Mutating a minibinder against 2-hydroxyglutaryl-CoA dehydratase

The target was a bacterial 2-hydroxyglutaryl-CoA dehydratase.

Target sequence: MYYLGIDIGSLSCDAVLIDEKKQILSTSVIPTGAKNHEAIERVRQEVLRASNISENQIQATVSTGYGRERVSGRLSAVTEITCHARGINALIPDAQILIDIGGQDSKAIRLDKNGRVQDFAMNDKCAAGTGRFLEAMARALQVDIEELSILDQSATELITISSMCTVFAESEVVSLIANGTAVNEIVNGLNRSISSRTIGLVKRIAPDIDGLKIAMSGGVAHNKGVVKALAKILNTEIQVPDKPDTVGALGAALIAFERCC

Starting binder: DDFDDAEAQEALRYVQENEGEGQRIRTPEEARRLLRLMLRLARRLEREPGMTPEEAMRHQRRNSERHGRPEGVETFERMMRIVARRLAREQ

Folding the sequences together gives this model.
Amino acid sequence: MYYLGIDIGSLSCDAVLIDEKKQILSTSVIPTGAKNHEAIERVRQEVLRASNISENQIQATVSTGYGRERVSGRLSAVTEITCHARGINALIPDAQILIDIGGQDSKAIRLDKNGRVQDFAMNDKCAAGTGRFLEAMARALQVDIEELSILDQSATELITISSMCTVFAESEVVSLIANGTAVNEIVNGLNRSISSRTIGLVKRIAPDIDGLKIAMSGGVAHNKGVVKALAKILNTEIQVPDKPDTVGALGAALIAFERCC
Amino acid sequence: DDFDDAEAQEALRYVQENEGEGQRIRTPEEARRLLRLMLRLARRLEREPGMTPEEAMRHQRRNSERHGRPEGVETFERMMRIVARRLAREQ
């Protein structure tokens, strides 16, 4: 008996396959690309092949993310808030606040002692401070997205990236390049800008964060510069699971198990 | 299609005249690459009603002044004028 969760995000399509004991058998993270249906089929096949499981052995599939309605054969489509909360509770059971920064949106979720959603806030109206913003900035800086964490570590000056929208932030970065500002300092400024924008969401659901355990999910959590900047502003550690991209898909897989059994 | 040698040399001159501490653009080809980035930015801005290279320049100047970096936009503005001339020819 196997259960599949699929999270169709704007940048990545993620899958998690679990067994009836809720153990993770395989995961896959691939670019969503322009053709959602191709990404969904590819990510499904990757987790099935990695586990030597055929499609007819999947008892239930749950989908989440902005493309969740595009998964054929699903048991249900469930919101990102619900799936991320369920997934993080399984991985970090004592988490009380979850910060998720994805491709096009960011979320802060407050969890009770049982991992249930108490409150949430999200920003989906502007891509600034998300994975799409970081991709645009890495392209402008002519560095790989993976280098943003490394370059951050060597920065010695604190510059401010102040623009609120992606287009003006890109022009601000290009202006800094043209005037000779070091790339590592620009990267540090970018990571801090994302972090300061995210703090507003956290404060809306938890005005006082003292003593609260904070976790982070989503693809931006791979950027240790962003995680460190958030931890500094919040004055607390932030726990990131090994595969932060897959938290929503894990939650979806667990819900598939729970609703099927 | 690409910026010519005269445009690249002009851009290089602007970058070299107003160096920041970490300036890394030292050749016409490096300046041309920055011009290509700026052209791509300008074309994205044209997709927004009422947005132009001149408005991008004004926005960037106001932002730099508001945040205490008024001298930081001169090179950007001069290079953006090269891009604006290119866009005007494409009309």

None of these binders was made or assayed, and every structure and binding outcome is a computed prediction.

The first trial was F76L+M79V, in the binder's fourth helix. F76 had packed against the target's V174 and S175, while M79 only grazed A178. (Throughout, residues numbered above 100 are the target's, and the rest the binder's.) The variant ranked far lower than the starting design, which remained the baseline. It could not be placed reliably on the target, perhaps because the smaller side chains left this patch underfilled.

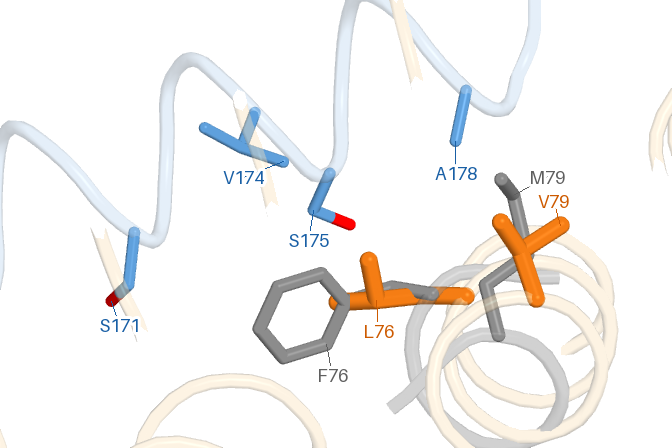
F76L+M79V near target S171, V174, S175 and A178, with old side chains gray, new ones orange and target residues blue. Each close-up shows one of several predicted models, with close polar atoms joined by dashes; the text counts only contacts that most of the models share.

Q23N+F76L combined the same leucine with a shorter amide in the loop after the first helix, where Q23 had hydrogen-bonded to the backbones of A178 and G180. It too ranked far lower, with no dependable binding geometry. Suspicion fell on the shared F76L, although neither trial isolated it.

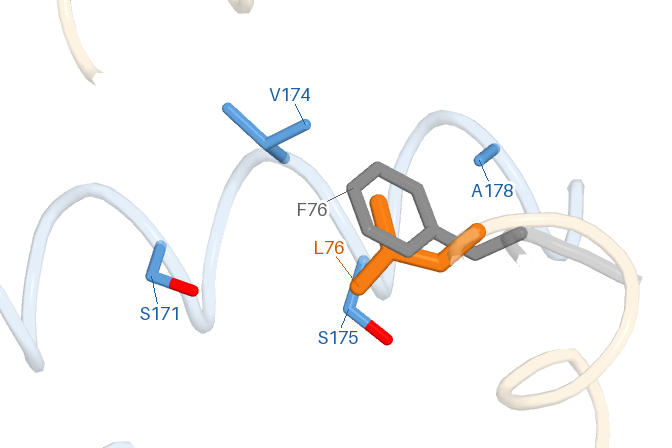
F76L beside target S171, V174, S175 and A178.

L41E+Q60Y altered the second and third helices. L41 had rested on S171, and Q60 had hydrogen-bonded to S171 and the backbone of E172. The pair ranked far lower, and its position on the target was uncertain. A carboxylate near the acidic E170 and E172, or a bulky ring in a snug polar site, could have been responsible.

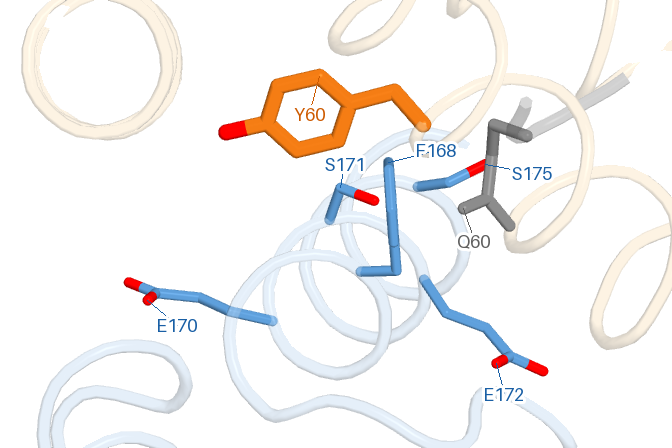
Q60Y, overlaid on the earlier pose, with target F168, E170, S171, E172 and S175.

In V15L+R33Y, the first-helix valine had scarcely reached A178, and the second-helix arginine had hydrogen-bonded to Q142. This variant ranked higher and became the baseline. L15 packed on A178, while Y33 lay against R139 and A140 and hydrogen-bonded to the backbone of A136. Both plausibly added buried surface, but the binder also shifted, bringing R24 against Q142, V143 and E147, so the credit could not be divided.

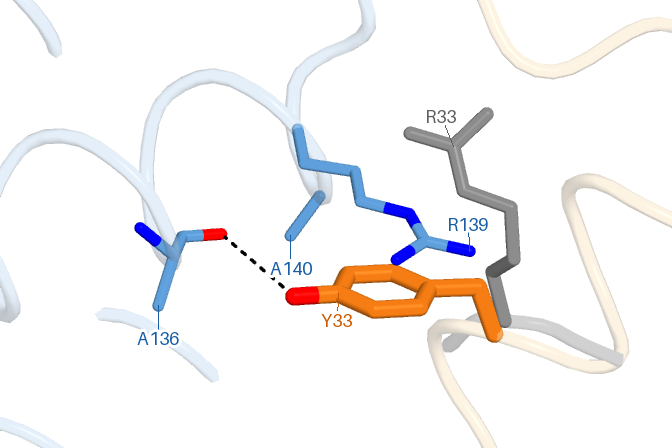
R33Y with target A136, R139 and A140, the old binder overlaid on the new pose.

H67N replaced a third-helix histidine that, in this pose, hydrogen-bonded to E172 and packed on E172 and L176. The single mutation ranked higher and was carried forward. N67 packed on I159 and hydrogen-bonded to the backbone of T160, suggesting that a compact amide suited the exposed peptide groups of this target loop. Farther off, the binder's G22 regained a backbone hydrogen bond with G180.

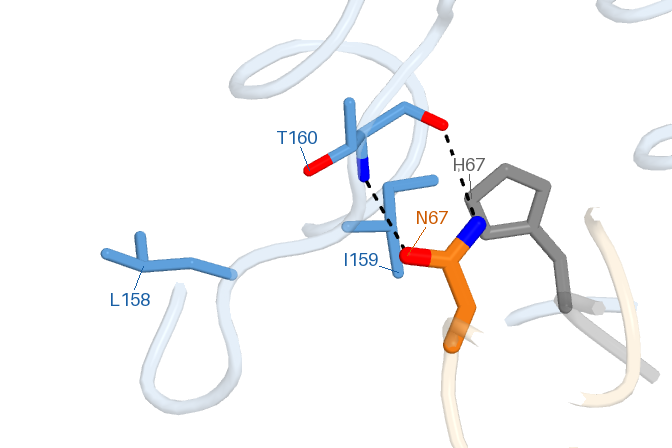
H67N with target L158, I159 and T160, the old binder overlaid on the new pose.

R44P+Q60N changed a second-helix arginine that packed on V167 and formed a salt bridge with E170, along with the glutamine bonded to S171. The result ranked lower. P44 made no lasting contact, and N60 bonded to S175 instead. The lost salt bridge, proline's tendency to disturb helices and the shorter reach of asparagine may all have contributed.

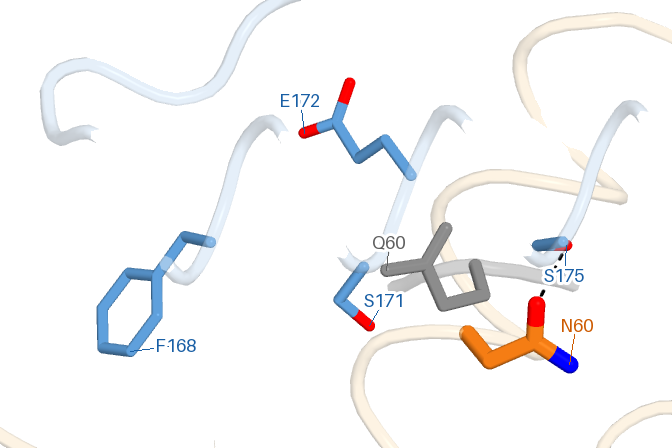
Q60N among target F168, S171, E172 and S175.

R24Y+E48I involved two loop residues. R24 had hydrogen-bonded to the backbones of L141 and Q142 and packed on Q142 and V183, whereas E48 just brushed V167. The variant ranked lower. Y24 found L141, I177, V183 and the backbone of T181, but neighboring Q23 lost its bonds to the target backbone, and I48 stayed peripheral. The new packing apparently did not repay the disturbed polar network.

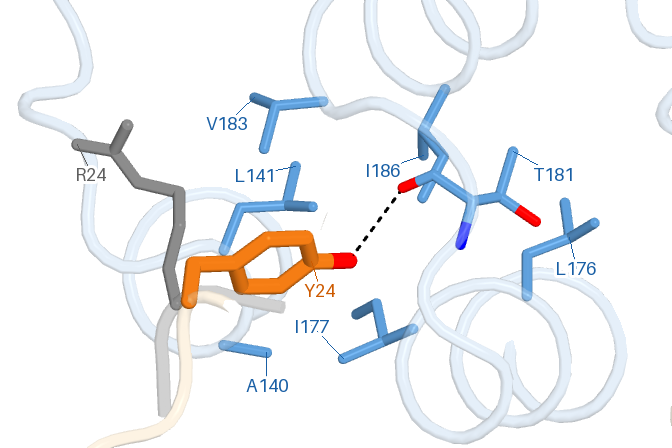
R24Y with target A140, L141, L176, I177, T181, V183 and I186.

Y33F+L34W removed the hydroxyl from the tyrosine bonded to A136 and enlarged the adjacent leucine, which packed on V174, I177 and A178. This combination ranked far lower and yielded no trustworthy complex. A lost hydrogen bond or crowding by the indole could each explain that.

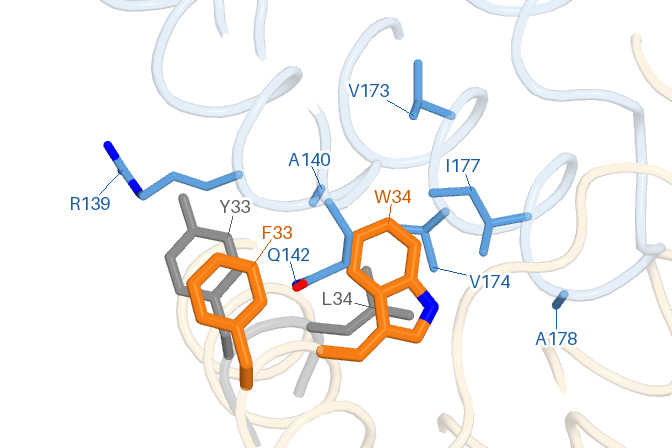
Y33F+L34W with target R139, A140, Q142, V173, V174, I177 and A178.

Q23E+R44Y replaced the glutamine bonded to the backbones of I177 and A178 and the arginine paired with E170. It ranked far lower than the baseline, without a well-defined pose. Glutamate cannot ordinarily donate hydrogen bonds to carbonyls, tyrosine cannot form a salt bridge, and together they made the binder more negative against an acidic patch.

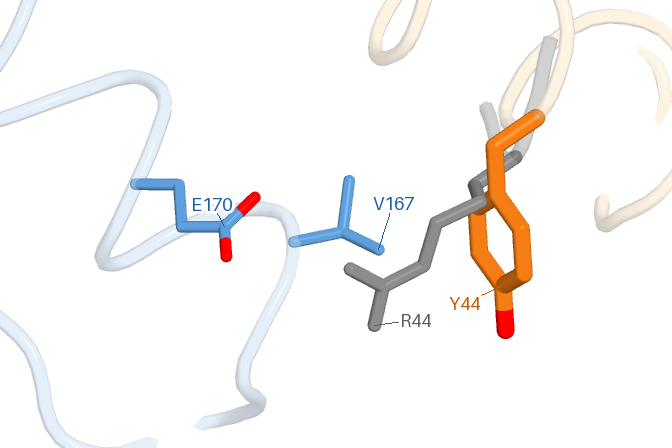
R44Y beside target V167 and E170.

L34W+E48G again put tryptophan where leucine met V174, I177 and A178, and removed the glutamate at the fringe of V167. Again the design ranked far lower and could not be docked with confidence. Since E48 had contributed little contact, overfilling at position 34 was the likelier cause, though glycine might also have loosened its loop.

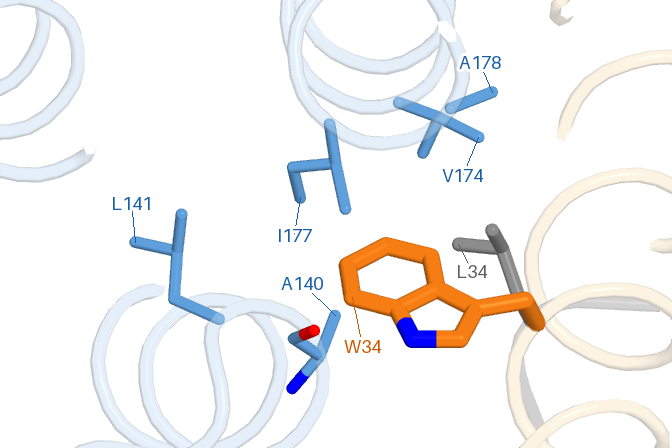
L34W, overlaid on the earlier pose, with target A140, L141, V174, I177 and A178.

L45F+F76L exchanged residue types between a second-helix site on V167 and F168 and the site on V174 and S175. The swap ranked far lower. F45 packed on V167 and S171, but L76 only skimmed S175 and A178, and Q23 and R24 lost bonds to the target backbone. This supported the idea that leucine was too small at position 76.

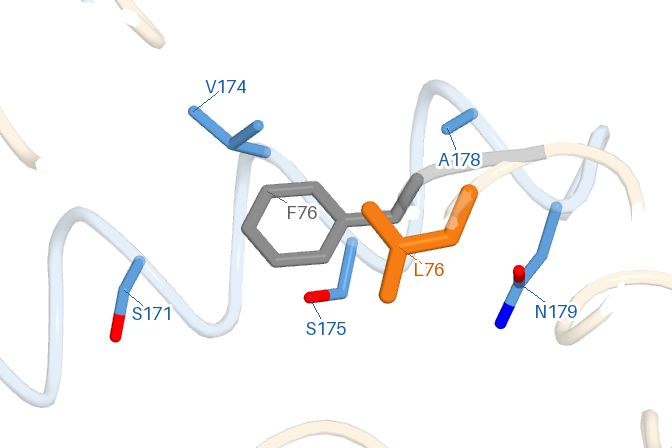
F76L with target S171, V174, S175, A178 and N179.

Q23N+F76W shortened the amide bonded to I177 and A178 and enlarged the ring on V174 and S175. It ranked about level with the baseline and was not adopted. W76 kept the packing and added a hydrogen bond to S171, while N23 merely rested on I177. Either large aromatic seemed acceptable at position 76, although opposing effects of the two mutations might have cancelled.

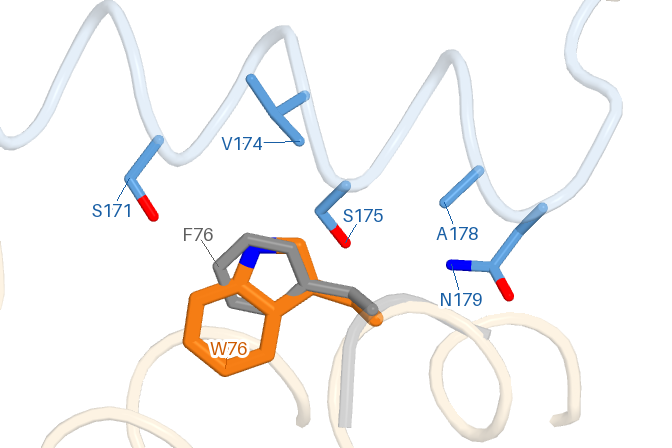
F76W with target S171, V174, S175, A178 and N179.

N18A+E19K lay at the end of the first helix. N18 had hydrogen-bonded to the backbones of A178 and N179, and E19 had no regular partner. The variant ranked higher and took over as the baseline. A18 packed on N179, which K19 barely reached, while the binder's G20 and E71 gained hydrogen bonds with N179 and T181, respectively. A smaller side chain may have let the loop settle closer, or the charge reversal may have helped.

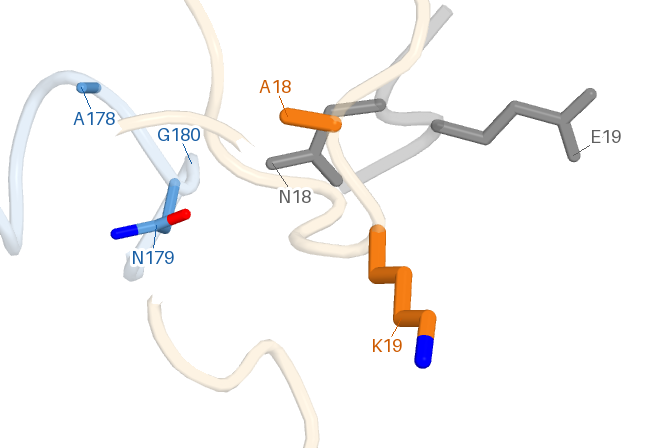
N18A+E19K near target A178, N179 and G180.

N63W+E74K changed a third-helix asparagine that packed on and hydrogen-bonded to E172, and a fourth-helix glutamate whose backbone bonded to N179. Ranking higher, this design became the next baseline. W63 retained the E172 contacts, packed on L176 and hydrogen-bonded to the backbone of T160, whereas K74 had no stable partner. The indole, a broad surface with a hydrogen-bond donor, was the more evident explanation, but an effect of charge could not be excluded.

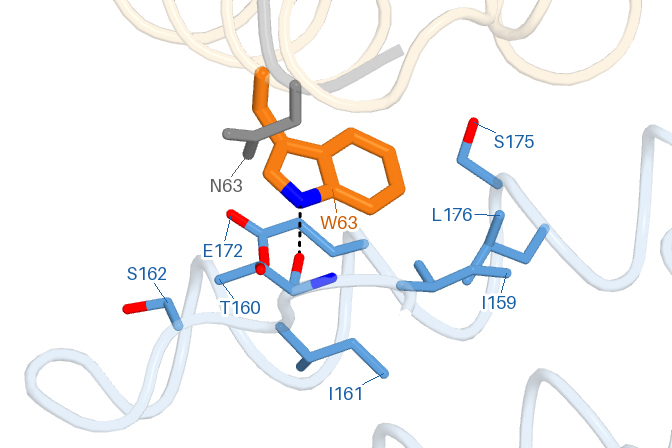
N63W with target I159, T160, I161, S162, E172, S175 and L176.

R69H+T75M replaced a loop arginine salt-bridged to E157 and a fourth-helix threonine packed on A178. The pair ranked far lower. H69 lay on L176, M75 still touched A178, and Q60 lost some of its hold on S171 and E172. A short, mostly neutral histidine was probably a poor substitute for the ion pair, though methionine may have shared the blame.

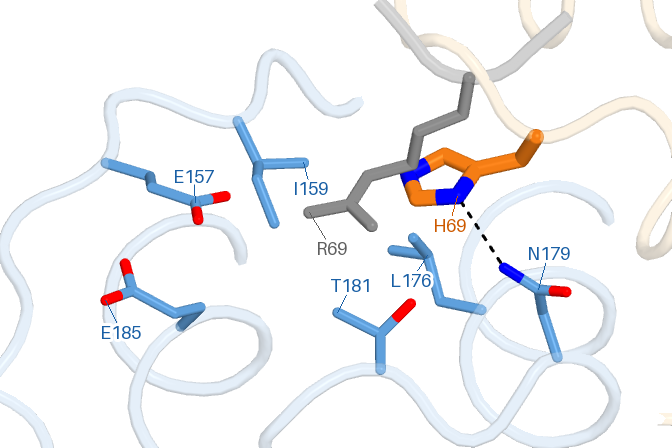
R69H with target E157, I159, L176, N179, T181 and E185.

L41W enlarged the leucine lying across V167, E170 and S171. The ranking was essentially unchanged, so the baseline stood. W41 reached F168 and hydrogen-bonded to S171 and the backbone of V167, but L34 left V174 and Q60 no longer packed on E172. The site evidently had room for a ring, with local gains perhaps offset by those losses.

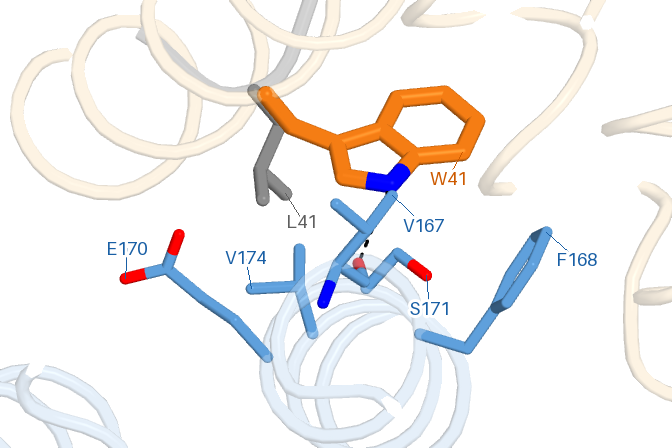
L41W with target V167, F168, E170, S171 and V174.

L34I+R44A altered the leucine on V174 and I177 and the arginine that packed on T166 and V167 while pairing with E170. It ranked lower. I34 touched I177 and A178 but not V174, A44 lost touch with the target, and the loop from G22 to R24 gave up hydrogen bonds. Every replacement of R44 had accompanied a decline, implicating its reach and charge, although it was never mutated alone.

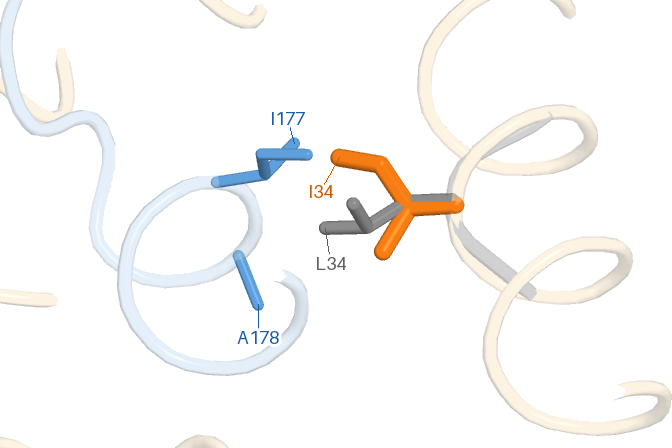
L34I with target I177 and A178, the old binder overlaid on the new pose.

The best design overall carried V15L+N18A+E19K+R33Y+N63W+H67N+E74K. It ranked far higher than the start, and its interface was predicted with confidence.

Final binder: DDFDDAEAQEALRYLQEAKGEGQRIRTPEEARYLLRLMLRLARRLEREPGMTPEEAMRHQRRWSERNGRPEGVKTFERMMRIVARRLAREQ

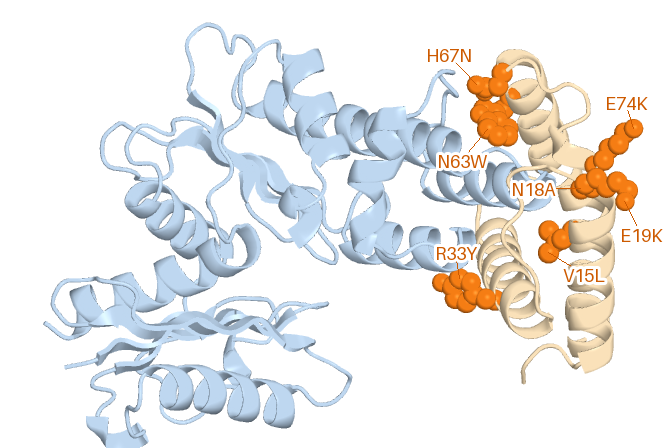
The whole final complex, with the target pale blue, the binder pale orange and side chains that differ from the start as orange spheres.

The predictions favored a binder that covered the target helix around V174 to A178 with well-fitted nonpolar side chains: leucine at positions 15 and 34, supported by L37 and M38, and a large aromatic at 76. Position 41 accepted leucine or tryptophan. Around this core, they favored rings able to donate hydrogen bonds, with Y33 at A136 to A140 and W63 at T160, E172 and L176. Amides served at 60, against S171, and at 67, against the T160 backbone, the latter being the only improvement traced to one mutation. Arginines at 44 and 69 met the acidic E170 and E157, while the loop from G22 to R24 engaged the target backbone. Alanine at 18 and lysines at 19 and 74 came with higher ranks, though their separate roles were unresolved.

The changes to avoid, all inferred from paired mutations, were leucine at 76, tryptophan at 34, acids at 23 or 41, and replacement of Q60 or the arginines at 24, 44 and 69. Added contacts did not reliably improve predicted binding when others were lost in exchange.